# A helical minibinder against an HPA2-related acetyltransferase

## The starting design and how it sits

The starting design is a 74-residue minibinder that lays two helices against its target, a protein annotated as histone acetyltransferase HPA2 and related acetyltransferase, or possibly one domain of it.

Target sequence: MSTYYFVAASERFLTHTDRLEEVFQERLYNYSRAGKPIDFWLVKNPKFLQLDTFQLMISAIPSPTASIISTDEKFIEFLKLRLEFVVKGTFESKNSNSHAILTSIE

Starting binder sequence: SSYDEMMMENIVIYLQQEIDKGPGADIDMIEDQLEILKVLAEKTGSKEFLEKYEELKRRAEELKREVEELERRQ

Computed backbone of the complex, before any changes:
Amino acid sequence: MSTYYFVAASERFLTHTDRLEEVFQERLYNYSRAGKPIDFWLVKNPKFLQLDTFQLMISAIPSPTASIISTDEKFIEFLKLRLEFVVKGTFESKNSNSHAILTSIE
Amino acid sequence: SSYDEMMMENIVIYLQQEIDKGPGADIDMIEDQLEILKVLAEKTGSKEFLEKYEELKRRAEELKREVEELERRQ
């Protein structure tokens, strides 16, 4: 059982904000220099948001939705502070492998 | 999308660096990142990244066999 952290907003907002693109570019550059494995993902229409526990949260988000998901809580907290109009949350998964999350939450 | 491409480029870099460590490499993480690369490359239809995936997968399999052989020789 692994905890995942996320922010969510409309797909349009997340894919058309220069601020997020700059954050991704800088973070990935630092990862490549440090030899770090990827531990964050931009996912469109994530299946986990369809759970009843998230329905109220996403009711205020224009469809279609998208999410940035990570095992790094601090990164998600940073995104919450830096991005306007995102909501933040967590979910648990039985899979501990990050690739299983990408394939099952799509 | 540009996000998927940026992610795949980084995964390839990680895999090259980690596999090059040899027997000290984190095999479980290599396998995890390989599967992410495969999913993204298939999703985007990228022949280039699918070819990189296959090359890196072969290298990772060779490394895993080397590690397993070393563990048997104690």
């Amino acid at each position: 059982m692994s905890t995942y952290y996320f922010v969510a907003a409309s797909e349009r907002f997340l894919t058309h904000t220069d601020r997020l693109e700059e954050v991704f570019q800088e973070r990935l550059y630092n990862y490549s220099r440090a030899g770090k494995p990827i531990d964050f993902w931009l996912v469109k229409n994530p299946k986990f948001l369809q759970l009843d526990t998230f329905q109220l949260m996403i009711s205020a988000i224009p469809s279609p939705t998208a999410s940035i998901i990570s095992t790094d809580e601090k990164f998600i907290e940073f995104l919450k502070l830096r991005l306007e109009f995102v909501v933040k949350g967590t979910f648990e998964s039985k899979n501990s492998n990050s690739h299983a999350i990408l394939t099952s939450i799509e | 999308s540009s996000y998927d491409e940026m992610m795949m480029e980084n995964i390839v870099i990680y895999l090259q660096q980690e596999i090059d460590k040899g027997p000290g490499a984190d095999i479980d993480m290599i396998e995890d990142q390989l599967e992410i690369l495969k999913v993204l490359a298939e999703k985007t239809g990228s022949k280039e990244f699918l070819e990189k995936y296959e090359e890196l997968k072969r290298r990772a399999e060779e490394l895993k066999r080397e590690v397993e052989e070393l563990e048997r020789r104690q």

The binder's first helix runs along the target from Leu20, Phe24 and Leu28 to the loop spanning Gly35 to Ile38. Its second helix meets that loop too, and extends over the target's Ser98, His99 and Leu102. All structures and binding outcomes here are computed, with no measured affinity behind them. Each step alters the parent, meaning the best design so far.

## The middle of the first helix

The first step puts phenylalanine in place of the binder's Met7, and predicted binding is about the same. Methionine lies against the target's Phe24, Leu28, Ile38 and Phe40. The ring keeps these hydrophobic partners and adds Trp41, but the binder's Tyr3, Met6 and Asp32 lose contacts, which may offset the gain. Met7 stays.

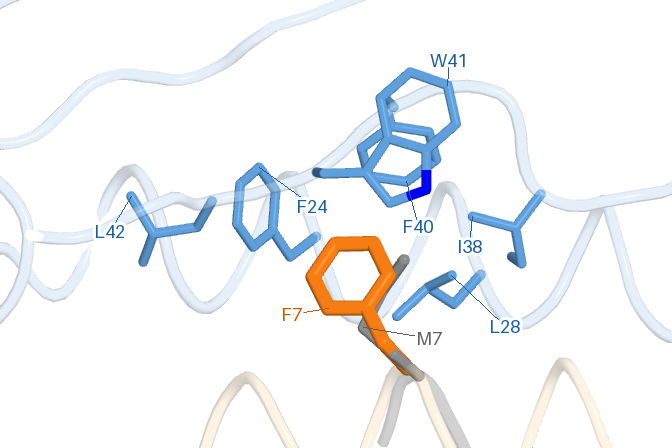
Phenylalanine in place of Met7 near the target's Phe24, Leu28, Ile38 and Trp41, with the old side chain gray, the new one orange and target residues blue. Throughout, dashed lines are the polar contacts of just the one model drawn; the description keeps to bonds found in a majority of the models.

Phenylalanine in place of Asn10, together with glutamine in place of Tyr14, is predicted to weaken binding greatly. In the parent, Asn10 touches the target's Leu28, and Tyr14 covers Gly35, Lys36 and Pro37. The variant has no reliable bound arrangement to inspect. Crowding at position 10 and loss of the ring at 14 are both plausible causes, and neither change is kept.

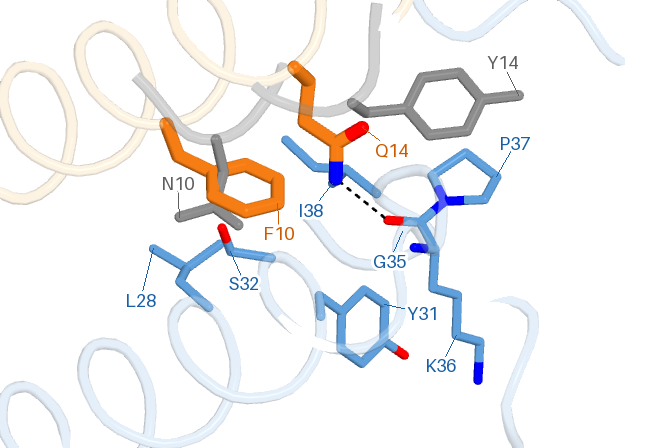
Phenylalanine in place of Asn10 and glutamine in place of Tyr14, with the target's Leu28, Ser32 and Gly35 to Ile38.

## The edges of the interface

With alanine in place of Val39, predicted binding hardly moves. Valine rests on the target's Thr103, whereas alanine only grazes Leu102, and the binder's Asp32 and Ile36 lose contacts with the target's His99. This edge seems to contribute little. The parent stands.

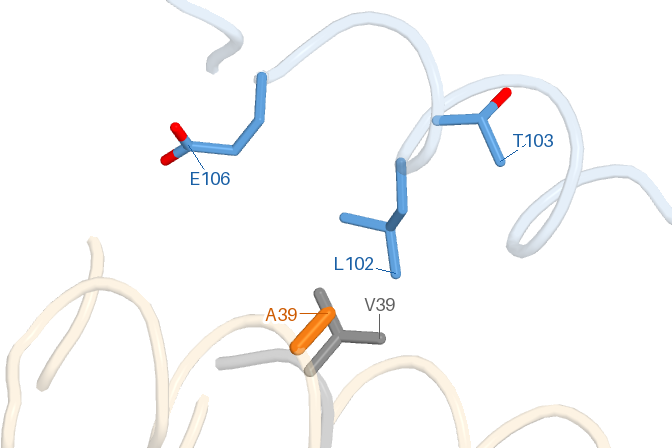
Alanine in place of Val39, beside the target's Leu102 and Thr103.

Isoleucine in place of Met6 is predicted to weaken binding. Methionine reaches the target's Gln25, while the shorter, branched isoleucine meets Leu28 instead. The binder's Tyr3 also leaves the target's Leu20, and Met7 leaves Phe24, suggesting that the helix sits less snugly. Met6 is retained.

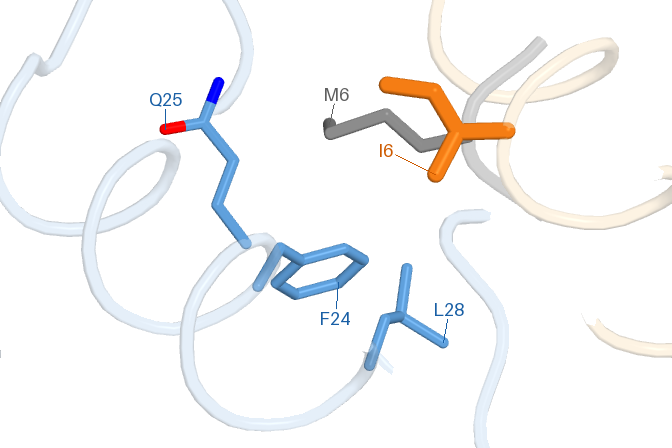
Isoleucine in place of Met6, with the target's Phe24, Gln25 and Leu28.

## The target's loop and its flanks

Next come valine in place of Ile13 and phenylalanine in place of Gln33, and the pair is predicted to weaken binding sharply. Ile13 lies against the target's Ser32. Gln33 rests on the target's Pro37 and Ile38 and hydrogen-bonds to the Ile38 backbone, which a phenylalanine side chain cannot do. That loss may matter, but no dependable binding geometry emerges and the two effects cannot be separated. Both changes are dropped.

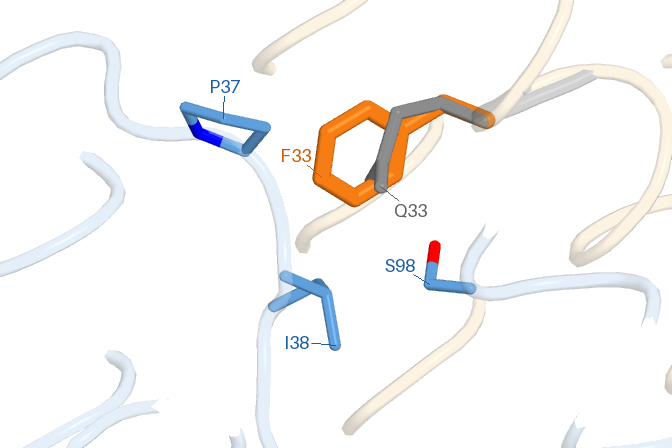
Phenylalanine in place of Gln33, overlaid on the parent's pose near the target's Pro37, Ile38 and Ser98.

Histidine in place of Met6 and threonine in place of Ile36 together are predicted to weaken binding. Histidine gives up the target's Gln25 and barely reaches Leu28. Threonine, smaller and more polar than isoleucine, only brushes the Ser98, His99 and Leu102 surface that Ile36 covers. The binder's Tyr3 also loses its hold on the target's Leu20 and Glu21. Both helices appear to loosen, and the parent remains.

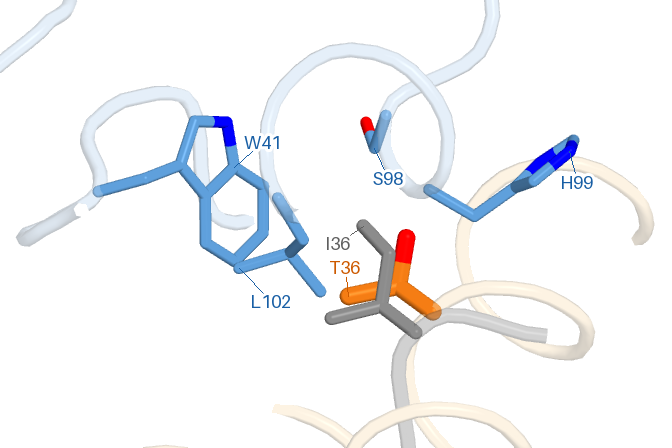
Threonine in place of Ile36, with the target's Trp41, Ser98, His99 and Leu102.

Leucine in place of Asn10, on its own, is predicted to weaken binding greatly. It touches more of the target than asparagine does, adding Ser32 and Ile38 to Leu28. However, the binder's Tyr3 loses Leu20 and its hydrogen bond to Glu21, and Met7 loses Phe24. A bulky hydrophobic group here probably props the helix away from the target, so a local gain can cost contacts farther along. Asn10 stays.

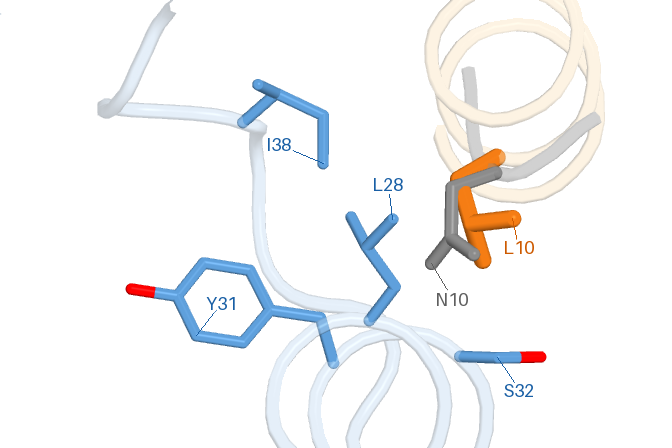
Leucine in place of Asn10, among the target's Leu28, Tyr31, Ser32 and Ile38.

## The patch around the target's Leu20 and Phe24

Putting proline in place of Tyr3 is predicted to weaken binding. Tyrosine lies on the target's Leu20, Glu21, Phe24 and Leu42 and hydrogen-bonds to the Glu21 backbone. Proline loses all of this and just skims Leu28. New contacts from the binder's Met6 and Asn10 apparently cannot make up for the uncovered patch, and the change is discarded.

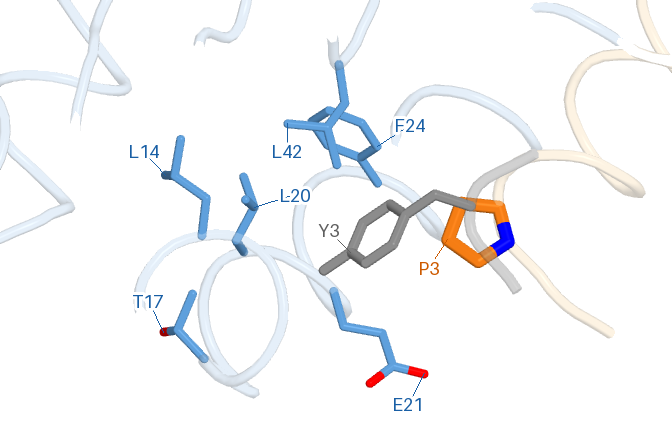
Proline in place of Tyr3, with the target's Leu20, Glu21, Phe24 and Leu42.

Lysine in place of Tyr3 is also predicted to weaken binding. It still touches the target's Leu20, Glu21 and Phe24 and forms a salt bridge with Glu21. It misses Leu42 and the backbone hydrogen bond, though, and the binder's Met7 slips off Phe24. A charge seems poorly suited to this largely hydrophobic patch, even with a partner nearby. Tyr3 stays.

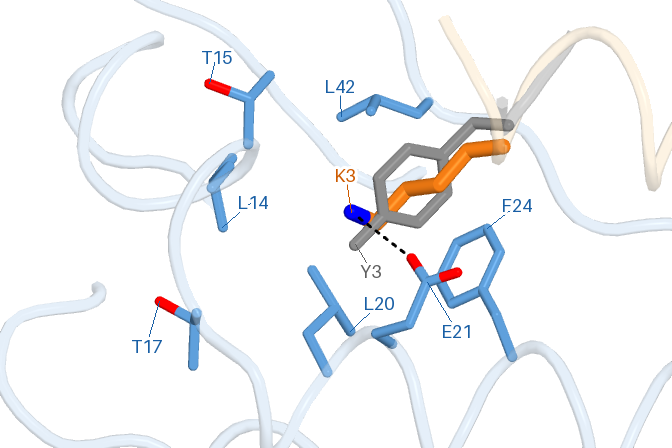
Lysine in place of Tyr3, near the target's Leu20, Glu21 and Phe24.

## Where each helix meets the target's Ile38

Valine in place of Gln33, combined with tyrosine in place of Ile36, is predicted to weaken binding severely. Valine cannot form glutamine's hydrogen bond to the target's Ile38 backbone, and tyrosine brings a large ring to where isoleucine meets Ser98, His99 and Leu102. With no trustworthy model of this complex, the contacts cannot say which change is responsible. The parent is unchanged.

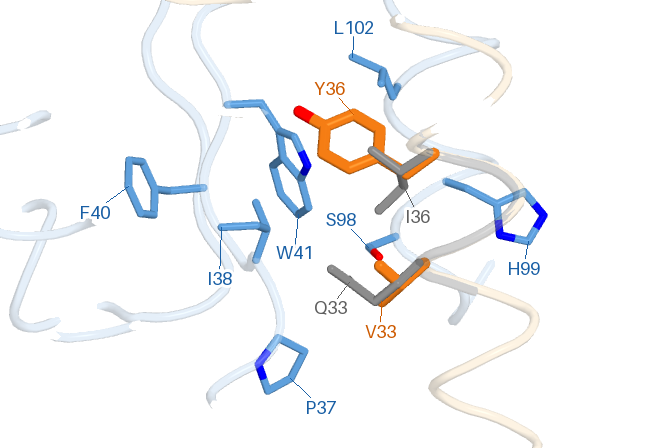
Tyrosine in place of Ile36 and valine in place of Gln33, overlaid on the parent's pose near the target's Pro37, Ile38, Trp41 and Leu102.

Phenylalanine in place of Tyr3, together with alanine in place of Asn10, is predicted to strengthen binding. Phenylalanine gives up the hydrogen bond to the target's Glu21 but keeps tyrosine's packing partners and adds Thr15. Alanine touches the target's Ile38 as well as Leu28. Being small and helix-favoring, it may let the helix settle closer, although this step cannot divide the credit. Both changes enter the new parent.

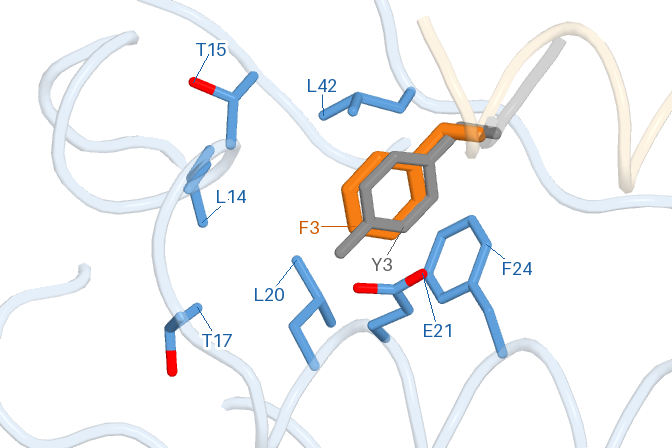
Phenylalanine in place of Tyr3, with the target's Thr15, Leu20, Glu21, Phe24 and Leu42.

## The surface from the target's Trp41 to Ser98

Tyrosine in place of Ile36, now as a single change, is predicted to strengthen binding. In this parent, isoleucine touches only the target's Leu102. Tyrosine extends to Ile38, Trp41 and Ser98 as well, and hydrogen-bonds to the Phe40 backbone, while the binder's Val39 loses Thr103. The ring seems to fill open space and deliver a polar tip to the target's strand. This casts suspicion on the Gln33 change in the earlier pairing, though that parent was different. Tyr36 is carried forward.

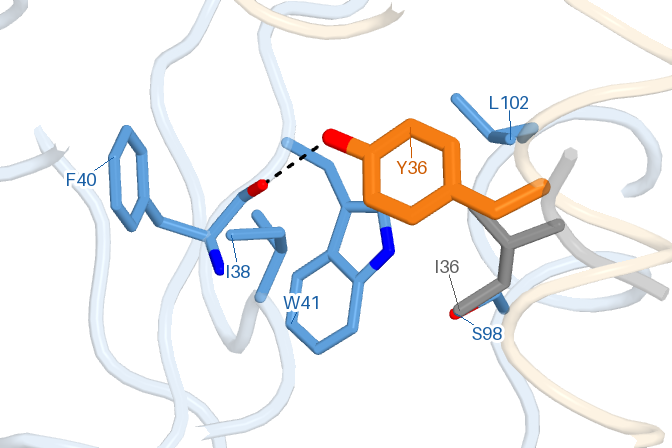
Tyrosine in place of Ile36, among the target's Ile38, Phe40, Trp41, Ser98 and Leu102.

Alanine in place of Ile11, with glutamate in place of Asp32, is predicted to weaken binding. Alanine scarcely reaches the target's Ile38, which isoleucine covers. The longer glutamate keeps the target's Asn97 but loses aspartate's hydrogen bonds to Ser98. The binder's Tyr36 also loses Ile38 and its bond to Phe40, which may be the greater cost. Neither change is adopted.

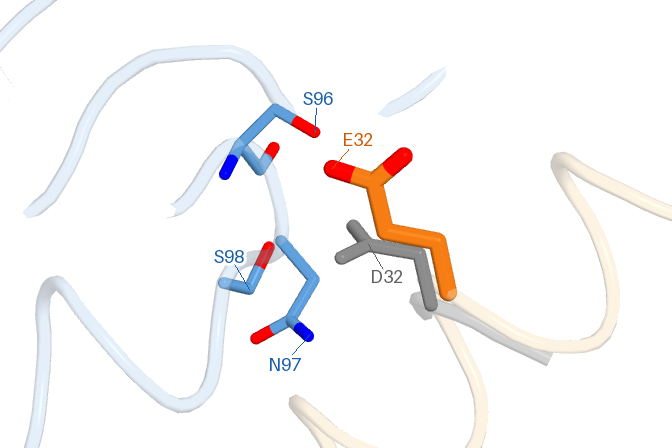
Glutamate in place of Asp32, beside the target's Ser96, Asn97 and Ser98.

With tyrosine in place of Phe3 and serine in place of Asp32, predicted binding stays about level. Tyrosine regains the hydrogen bond to the target's Glu21 backbone and gives up Thr15. Serine makes no lasting contact with the target. Unless the effects cancel, aspartate's bonds to Ser98 are dispensable, and the earlier gain may owe more to Ala10 than to Phe3. The parent is kept.

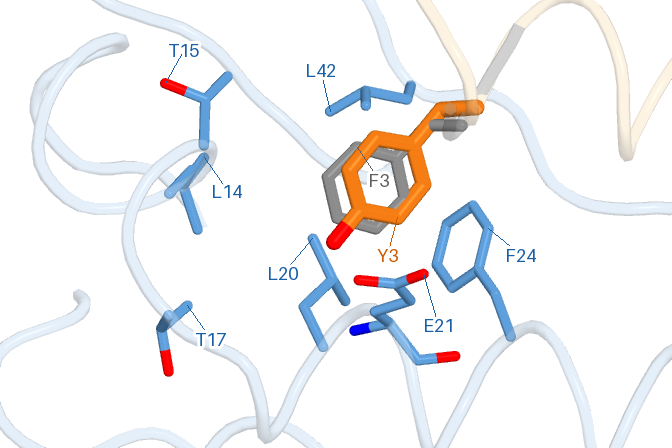
Tyrosine in place of Phe3, with the target's Thr15, Leu20, Glu21, Phe24 and Leu42.

## Along the first helix

Leucine in place of Met7 and serine in place of Ala10 leave predicted binding essentially unchanged. Leucine holds the target's Phe24, Leu28 and Phe40 but not Ile38. Serine touches Leu28 and Ile38 as alanine does, consistent with size mattering more than polarity at position 10. Met7 and Ala10 remain.

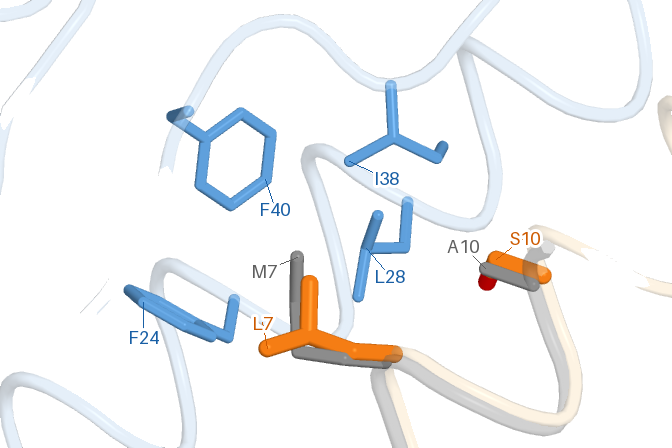
Leucine in place of Met7 and serine in place of Ala10, with the target's Phe24, Leu28, Ile38 and Phe40.

Methionine in place of Phe3, alongside methionine in place of Gln17, makes little difference to predicted binding. Met3 covers the target's Leu20, Glu21 and Phe24 without reaching Thr15 or Leu42. Met17 trades a hydrogen bond to the target's Ser32 backbone for contact with Gly35. Position 3 thus seems able to manage without a ring. The parent stands.

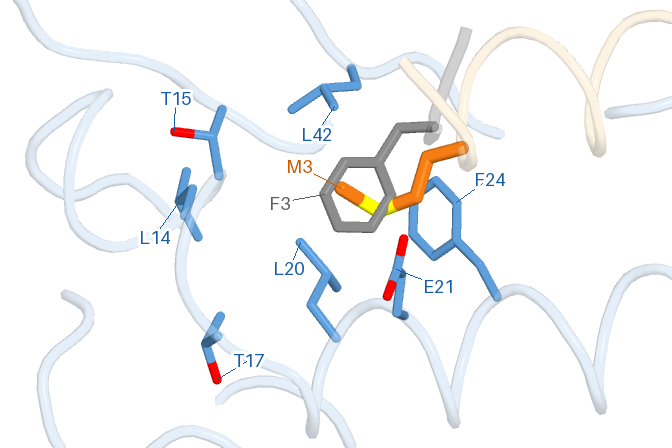
Methionine in place of Phe3, near the target's Leu20, Glu21 and Phe24.

## What this target wants from a binder

The best design overall carries phenylalanine in place of Tyr3, alanine in place of Asn10 and tyrosine in place of Ile36. It is predicted to bind far more strongly than the starting design, with a confidently modelled interface.

Final binder sequence: SSFDEMMMEAIVIYLQQEIDKGPGADIDMIEDQLEYLKVLAEKTGSKEFLEKYEELKRRAEELKREVEELERRQ

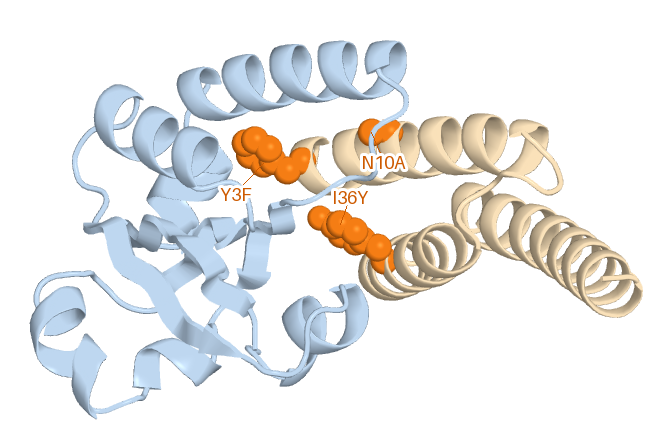
The final complex, with the target pale blue, the binder pale orange and the side chains that differ from the start as orange spheres.

On the first helix, the predictions favor a large, uncharged side chain at position 3 and a hydrophobic one at 7, covering the target's Leu20, Phe24 and Phe40. They favor methionine at 6 and a small residue, alanine or serine, at 10, facing the target's Leu28 and Ile38.

On the second helix, they favor tyrosine at 36, lying against the target's Trp41 and Leu102 and bonding to the Phe40 backbone. Keeping the binder's Gln33, Ile11, Ile13 and Tyr14 around the target's loop looks prudent, though each is altered only in paired changes. Positions 17, 32 and 39 appear more tolerant, with glutamate at 32 in doubt.

The predictions argue against bulk at position 10, proline or lysine at 3 and isoleucine at 6, and more generally against gaining a local contact at the price of unseating the rest of a helix.